The target was a bacterial restriction system protein containing an Mrr-like N-terminal domain.

Target sequence: MPIPDYQTLMLPLLRLAGDAQEHRFRDAVEQLAVEFGISDEERSAMLPSGTAPLFDNRVGWARTYLKQAALIESRKRGVFRITPTGAELLSKNPSPLLSHNLSLP

Starting nanobody, numbered sequentially along the chain: EVQLVESGGGLVQPGGSLTLSCAASDSTSGIVFMAWYRQAPGKKRELVAGISTAGSTLYMDSVKGRFTISRDNAKNSVYLQMNSLRAEDTAVYYCAALVLGAELVFYWGQGTLVTVSS

Predicted complex (target, then binder):
């Protein structure tokens, strides 16, 4: 499976923060790797520049854009949490389970 | 899908002003945030100013007091008023819209060049 781009990672990352708890970026990367089935070999794949793992970098851009849109916030380096705006956005995008249960004849 | 069209770029002297405009396509439901980003040669794309659907604004520090972002909901448009322009403001400016659908996606315009030079 190809490593997902930052666009694909944005909503899953926001959902991960949806418990309104503080999250470490490194923990979020590991959780998303599990969610997307990213193998140890894929985790080792590097940016062309060689400066960082490709997957970690893409999660980093997803976090940056969510933060710039004020959907998450960071009070100190390496941690983040959902904002009230981010939580409201998640409430407007019902989970796949809720959508499945609401299907009509 | 949202299509974004920027206009208003050009050549301006230091201390001058420009207004950038961005019109979104007729399908604007799901837009939760609109912004202007810029990219100078050899640099990464950086946020300049953003505005939420509720009207909340944010600005990068170097443009506070000089740039103003605003929104015209009737025209599905966002504007960036740029005053007291400096050489370091030279960049390609991109309009962006963050849209919530099945995914959470940024749509980007083609960019408009702003050159600040005497």
């Amino acid at each position: 499976m190809p490593i997902p781009d930052y666009q694909t990672l944005m909503l899953p990352l926001l959902r991960l923060a949806g418990d309104a708890q503080e999250h470490r970026f490194r923990d979020a990367v590991e959780q998303l790797a599990v969610e997307f089935g990213i193998s140890d070999e894929e985790r080792s794949a590097m940016l062309p520049s060689g400066t960082a793992p490709l997957f970690d970098n893409r999660v980093g851009w997803a976090r940056t854009y969510l933060k710039q849109a004020a959907l998450i916030e960071s009070r100190k380096r390496g941690v983040f949490r959902i904002t009230p705006t981010g939580a409201e956005l998640l409430s407007k995008n019902p989970s796949p389970l809720l959508s499945h249960n609401l299907s009509l004849p | 899908e949202v299509q974004l069209v920027e206009s208003g770029g050009g050549l301006v002297q230091p201390g001058g002003s420009l207004t950038l405009s961005c019109a979104a396509s007729d399908s604007t439901s799901g837009i939760v945030f609109m912004a202007w980003y810029r990219q100078a040669p050899g640099k990464k794309r950086e946020l300049v100013a953003g505005i939420s659907t509720a009207g909340s604004t944010l600005y990068m520090d170097s443009v506070k007091g000089r740039f103003t972002i605003s929104r015209d909901n009737a025209k599905n448009s966002v504007y960036l008023q740029m005053n007291s322009l400096r050489a370091e403001d030279t960049a390609v400016y991109y309009c962006a819209a963050l849209v919530l659908g099945a995914e959470l996606v940024f749509y980007w315009g083609q960019g408009t060049l702003v050159t600040v030079s005497s």

All structures and binding effects described here were computed rather than measured.

The first variant carried L104I in the binder's CDR3, and the predicted consequence was a loss of binding. L104 had packed against target M10 and L11, a hydrophobic patch on a helix, whereas the isoleucine variant could not be placed reliably. The two side chains are isomers, so the patch may be sensitive to where a side chain branches. The starting design remained the running best.

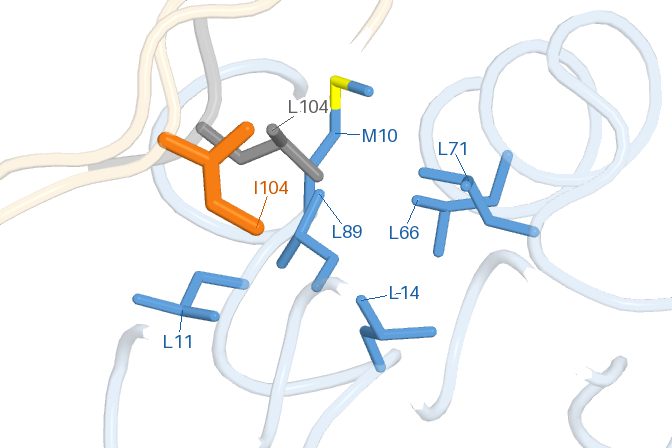
L104I beside target M10 and L11, with the old side chain in gray, the new one in orange and target residues in blue. The close-ups each come from a single predicted structure, whose polar contacts are dashed; only those that persist from model to model count as bonds in the text.

When F33P was made in CDR1, predicted binding fell sharply. The phenylalanine had rested against target Q68 and A69, and with proline no dependable complex emerged. Proline removes the backbone NH and restricts the chain's conformation, so the damage may have extended beyond the missing ring.

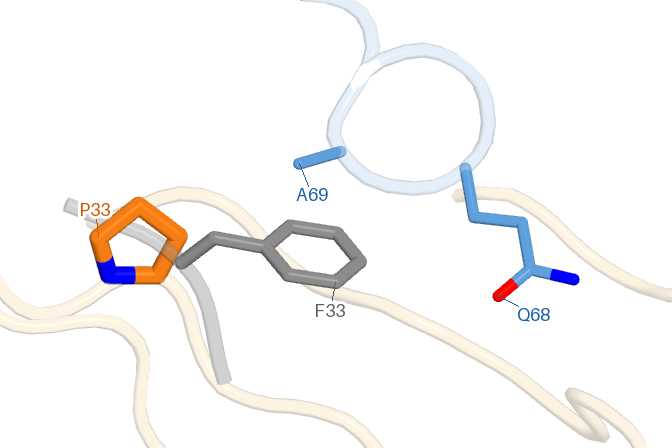
F33P near target Q68 and A69, with the variant laid onto the earlier design's pose.

L100V in CDR3 looked neutral for modelled binding and was not kept. Leucine had contacted target L11, L89 and N93, while the shorter valine reached only L89 and N93. The contact from this position to L11 therefore seemed dispensable.

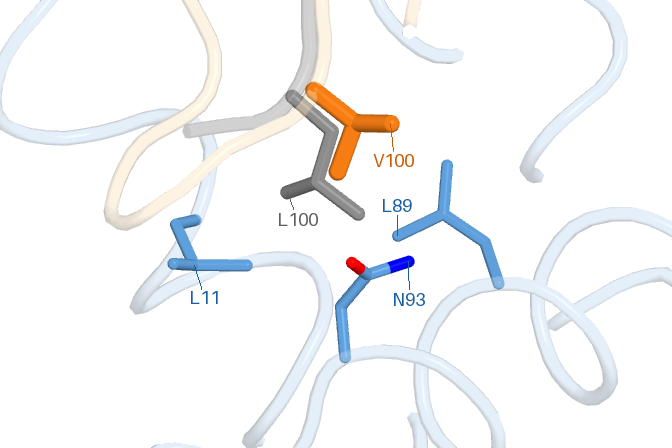
L100V with target L11, L89 and N93.

L98A in the binder's CDR3 was expected to lower affinity. The leucine had only grazed target M10, A69 and L71, yet trimming it left the binding mode uncertain. Such light contacts did not readily explain the loss, and its bulk may have helped support the loop.

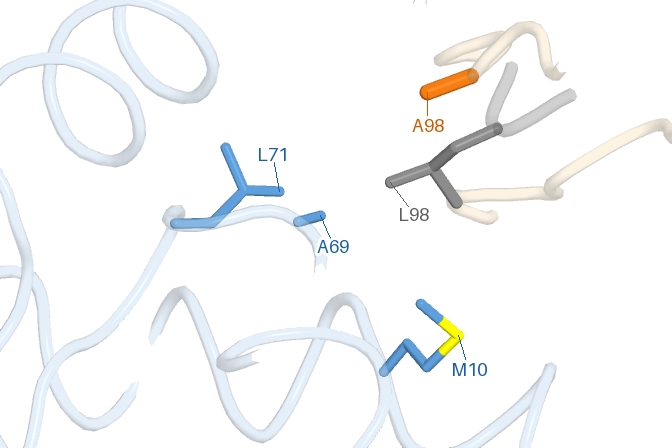
L98A with target M10, A69 and L71.

Introduced into the running best, F106S produced a large loss in computed binding. This CDR3 phenylalanine had packed against target M10 and Y65 while its backbone hydrogen-bonded to target Q7. The variant had no convincing placement. Serine can offer the same backbone bond, which suggested that the missing hydrophobic bulk was the problem.

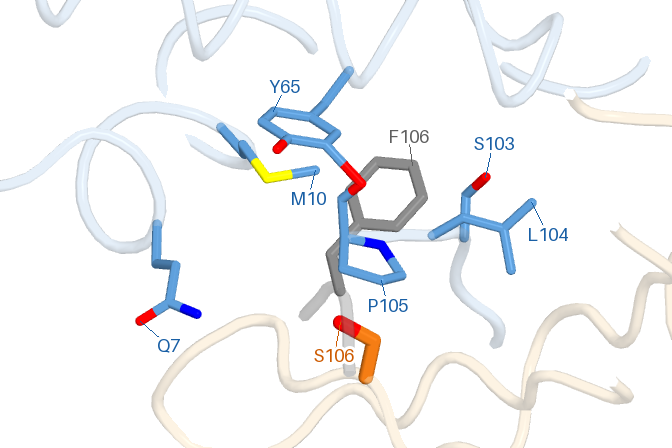
F106S near target Q7, M10 and Y65.

For predicted binding, L104V was very harmful. As with isoleucine, a complex in which leucine lay against target M10 and L11 gave way to an uncertain one. Both replacements branch next to the backbone, and valine is also shorter, so its larger loss was consistent with a need for leucine's reach as well as its shape.

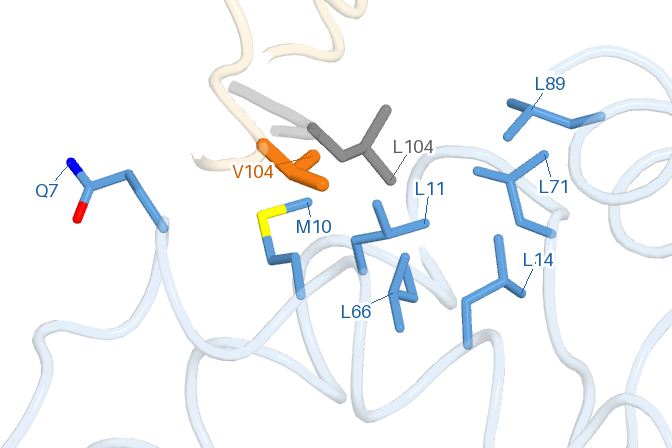
L104V among target M10, L11, L14 and their neighbours.

The next variant, E103R in CDR3, made no clear difference to predicted binding. Glutamate had skimmed target Q7, T8 and L11, whereas arginine formed a salt bridge with target D5 and a hydrogen bond to T8. The cost of desolvating and ordering a long charged side chain may have offset those bonds. The mutation was not carried forward.

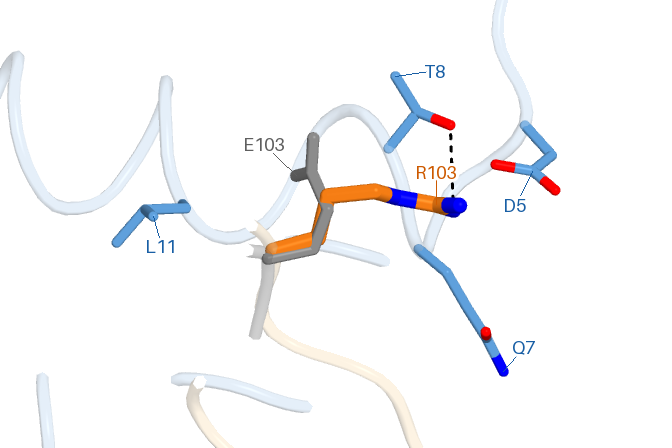
E103R with target D5, Q7, T8 and L11.

With F33Q, computed binding stayed about level. The ring's packing on target Q68 and A69 was replaced by faint contacts with target A69, L71 and T85. Elsewhere, binder L104 gained packing against target L89, and the framework residue Y37 lost its hydrogen bond to target Q68. These shifts may have balanced out, and the running best kept F33.

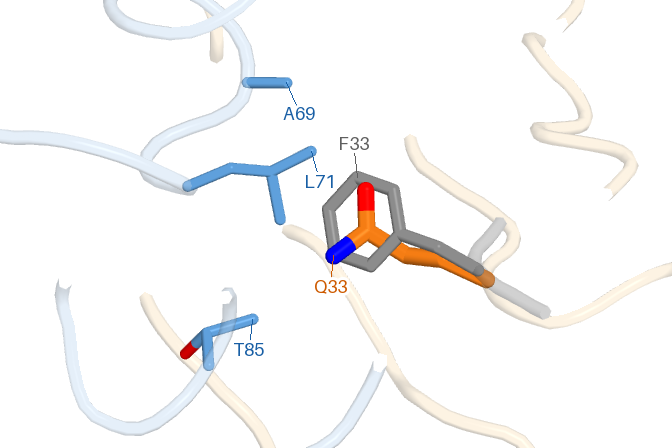
F33Q near target A69, L71 and T85, with the old binder laid onto the new pose.

F106M appeared to help binding in the predictions, and this variant became the running best. Methionine preserved the backbone hydrogen bond to target Q7 and the packing on Y65, but gave up the packing on M10. The contacts alone did not explain the gain. A flexible hydrophobic chain may have fitted more easily than a rigid ring while still supplying the bulk that serine lacked.

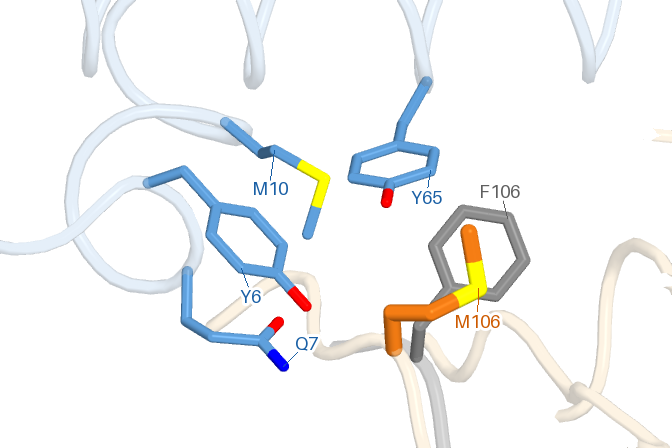
F106M with target Y6, Q7, M10 and Y65.

Together, G101T and L104Y in CDR3 were expected to lower affinity greatly. G101 had brushed target N93 and L104 had packed against target M10 and L11, but the variant yielded no trustworthy complex. Tyrosine may have been too large for that patch, or threonine may have strained a loop suited to glycine. Their effects could not be separated.

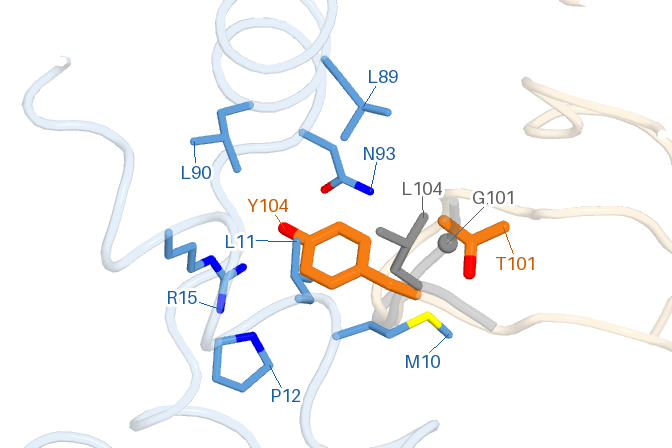
G101T and L104Y near target M10, L11 and N93, with the variant laid onto the earlier design's pose.

Added to the running best, A102K produced no net change in modelled binding and was set aside. At this CDR3 position, alanine and lysine both made only marginal contact with target L11. The site seemed peripheral enough to accept a long charged side chain without benefiting from it.

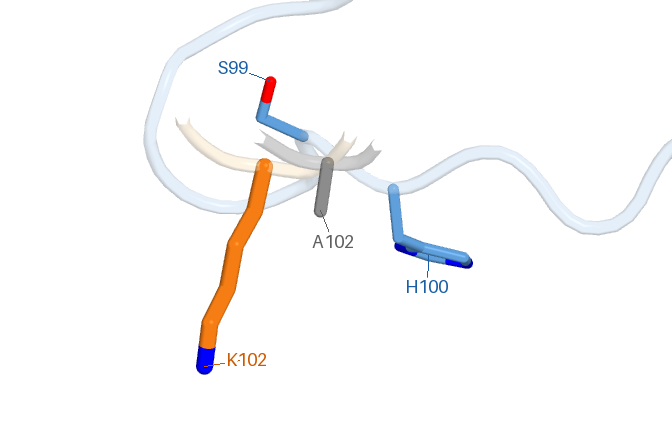
A102K with target S99 and H100.

F33M was detrimental to predicted binding. Methionine still packed against target A69 but lost the ring's contact with target Q68. That alone was not a sufficient explanation, since glutamine had also given up the contact at no clear cost, although with shifts elsewhere in the interface.

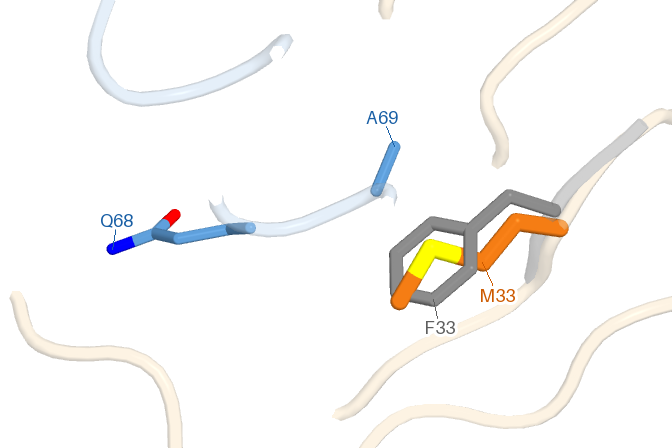
F33M with target Q68 and A69.

The next variant carried V105H in CDR3, and the computed result was a gain in binding. In the running best, valine had made only glancing contact with target Q7 and M10, whereas histidine packed against Q7. Its larger, polar ring plausibly suited the glutamine better. The running best now carried V105H and F106M.

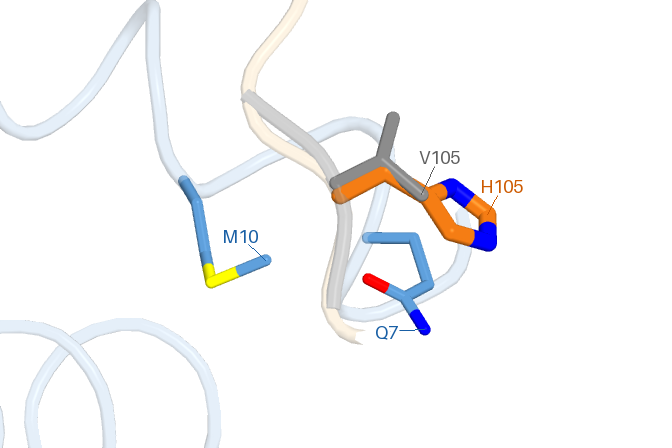
V105H with target Q7 and M10.

When F33L and G101I were made together, predicted binding dropped steeply. Leucine maintained the packing on target Q68 and A69. In the running best, the backbone of G101 had hydrogen-bonded to target N93, which isoleucine merely brushed. Binder V32 also lost its packing on target L89, while binder M106 gained contact with target Y6. Losing glycine's backbone freedom was a plausible cause, but neither mutation was tested alone.

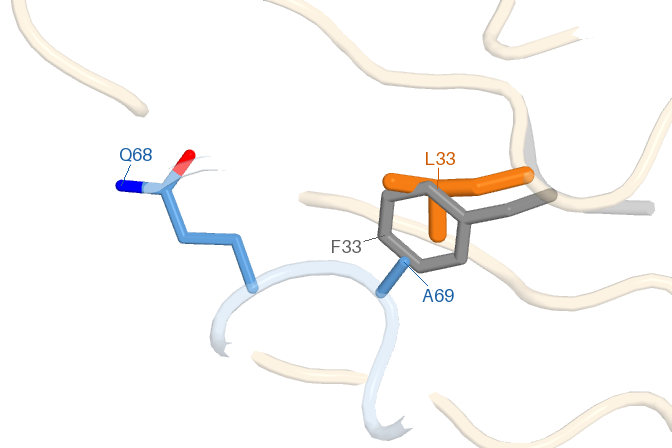
F33L with target Q68 and A69.

The pair L58N and L100Y looked favorable for modelled binding, and both joined the running best. In CDR2, leucine had scarcely reached target Q68, whereas the asparagine amide hydrogen-bonded to its backbone. In CDR3, L100 had been packing on target L89 and N93. Tyrosine instead lay against target L11, L89 and P94 and hydrogen-bonded to the backbone of K92, a fitting use of a ring tipped with a hydroxyl. Binder G101 lost its backbone bond to target N93. The gain could not be assigned to either mutation individually.

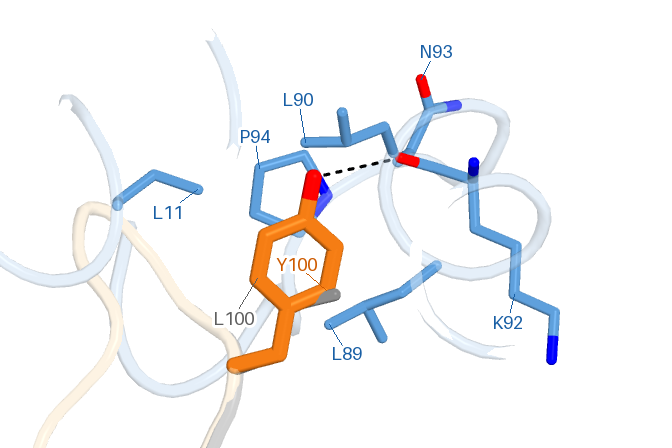
L100Y near target L11, L89, K92 and P94, with the old binder laid onto the new pose.

G30Q in CDR1 was expected to leave affinity intact, and it was not retained. A slight contact with target S95 was exchanged for a slight one with target K92. The position seemed to lie at the rim of the interface, where the added amide found no firm partner.

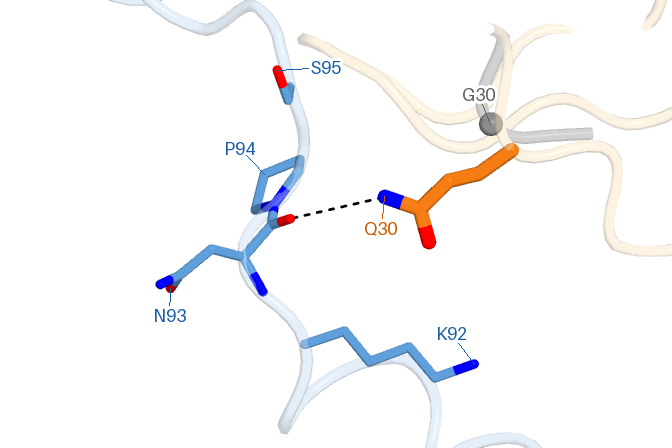
G30Q beside target K92, N93, P94 and S95.

Introduced into the running best, H105T and M106F produced a large loss in predicted binding. Threonine hardly contacted target Q7, against which histidine had packed. Phenylalanine kept the backbone bond to Q7 and the contact with target Y65, and it regained target M10. The result agreed with the earlier single gains from histidine and methionine, though each mutation's share of this loss was unknown.

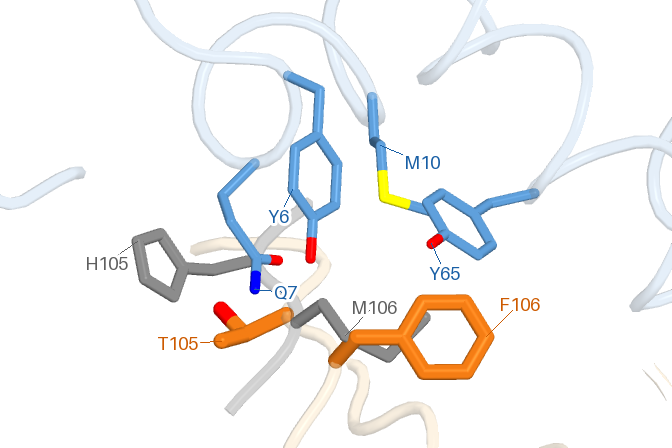
H105T and M106F with target Y6, Q7, M10 and Y65.

For computed binding, S29Y with G30L was inconsequential, and neither was kept. Serine had made no consistent contact, while tyrosine packed against target S95. At position 30, a light contact with S95 became a light contact with target L89. Extra bulk at this edge of CDR1 apparently added little.

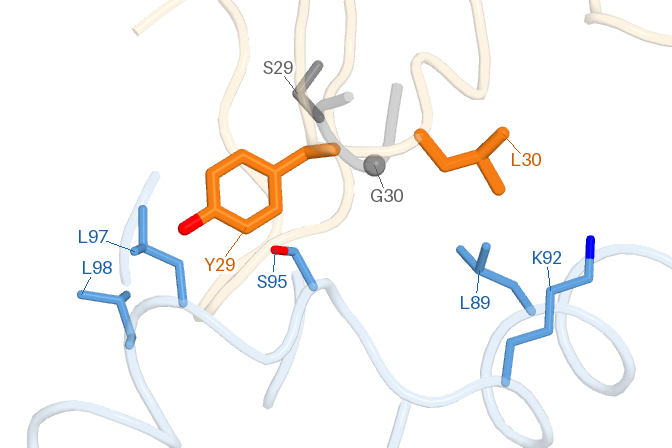
S29Y and G30L near target L89, K92 and S95.

N58S made no appreciable difference to predicted binding, so asparagine stayed. Serine lost the hydrogen bond to the backbone of target Q68 and made no lasting contact in its place. That bond thus seemed dispensable, which pointed toward L100Y as the source of the earlier paired gain, although a benefit from removing L58 was not excluded.

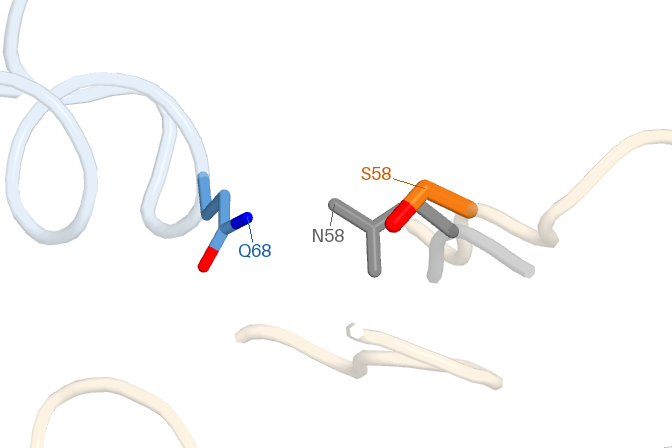
N58S with target Q68.

The best design overall carried L58N, L100Y, V105H and F106M. It was predicted to bind far better than the starting design, and its interface was modelled with confidence.

Final sequence: EVQLVESGGGLVQPGGSLTLSCAASDSTSGIVFMAWYRQAPGKKRELVAGISTAGSTNYMDSVKGRFTISRDNAKNSVYLQMNSLRAEDTAVYYCAALVYGAELHMYWGQGTLVTVSS

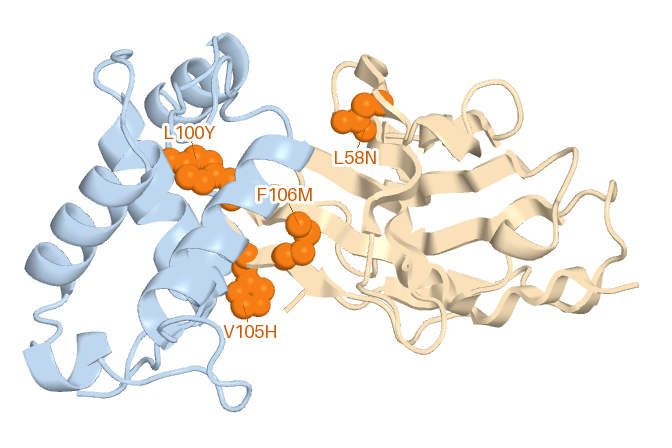
The final complex, with the target in pale blue, the binder in pale orange and the side chains that differ from the start as orange spheres.

The predictions favored a binder whose CDR3 covered the target's helical surface around Q7, M10, L11, Y65 and L89. On the binder, that meant leucines at 98 and 104 against the hydrophobic patch, histidine at 105 beside target Q7, and methionine at 106 against target Y65, with its backbone bonded to Q7. Tyrosine at 100, reaching the target loop at K92 and P94, was probably valuable too. Around target Q68 and A69, no replacement improved on binder F33, although glutamine was tolerated. The binder's framework residues Y37, L47 and W108 completed the interface at target Y6, Y65 and Q68, but were never varied.

The predictions argued against isoleucine or valine at binder position 104, small side chains at 98 or 106, and proline or methionine at 33. Replacing G101 fared poorly as well, though only in combination with other mutations. The substitutions tried at 29, 30, 102 and 103 changed little, even when they added a contact or a salt bridge, so the computed results favored attention to side-chain fit in the center of the interface over new contacts at its rim.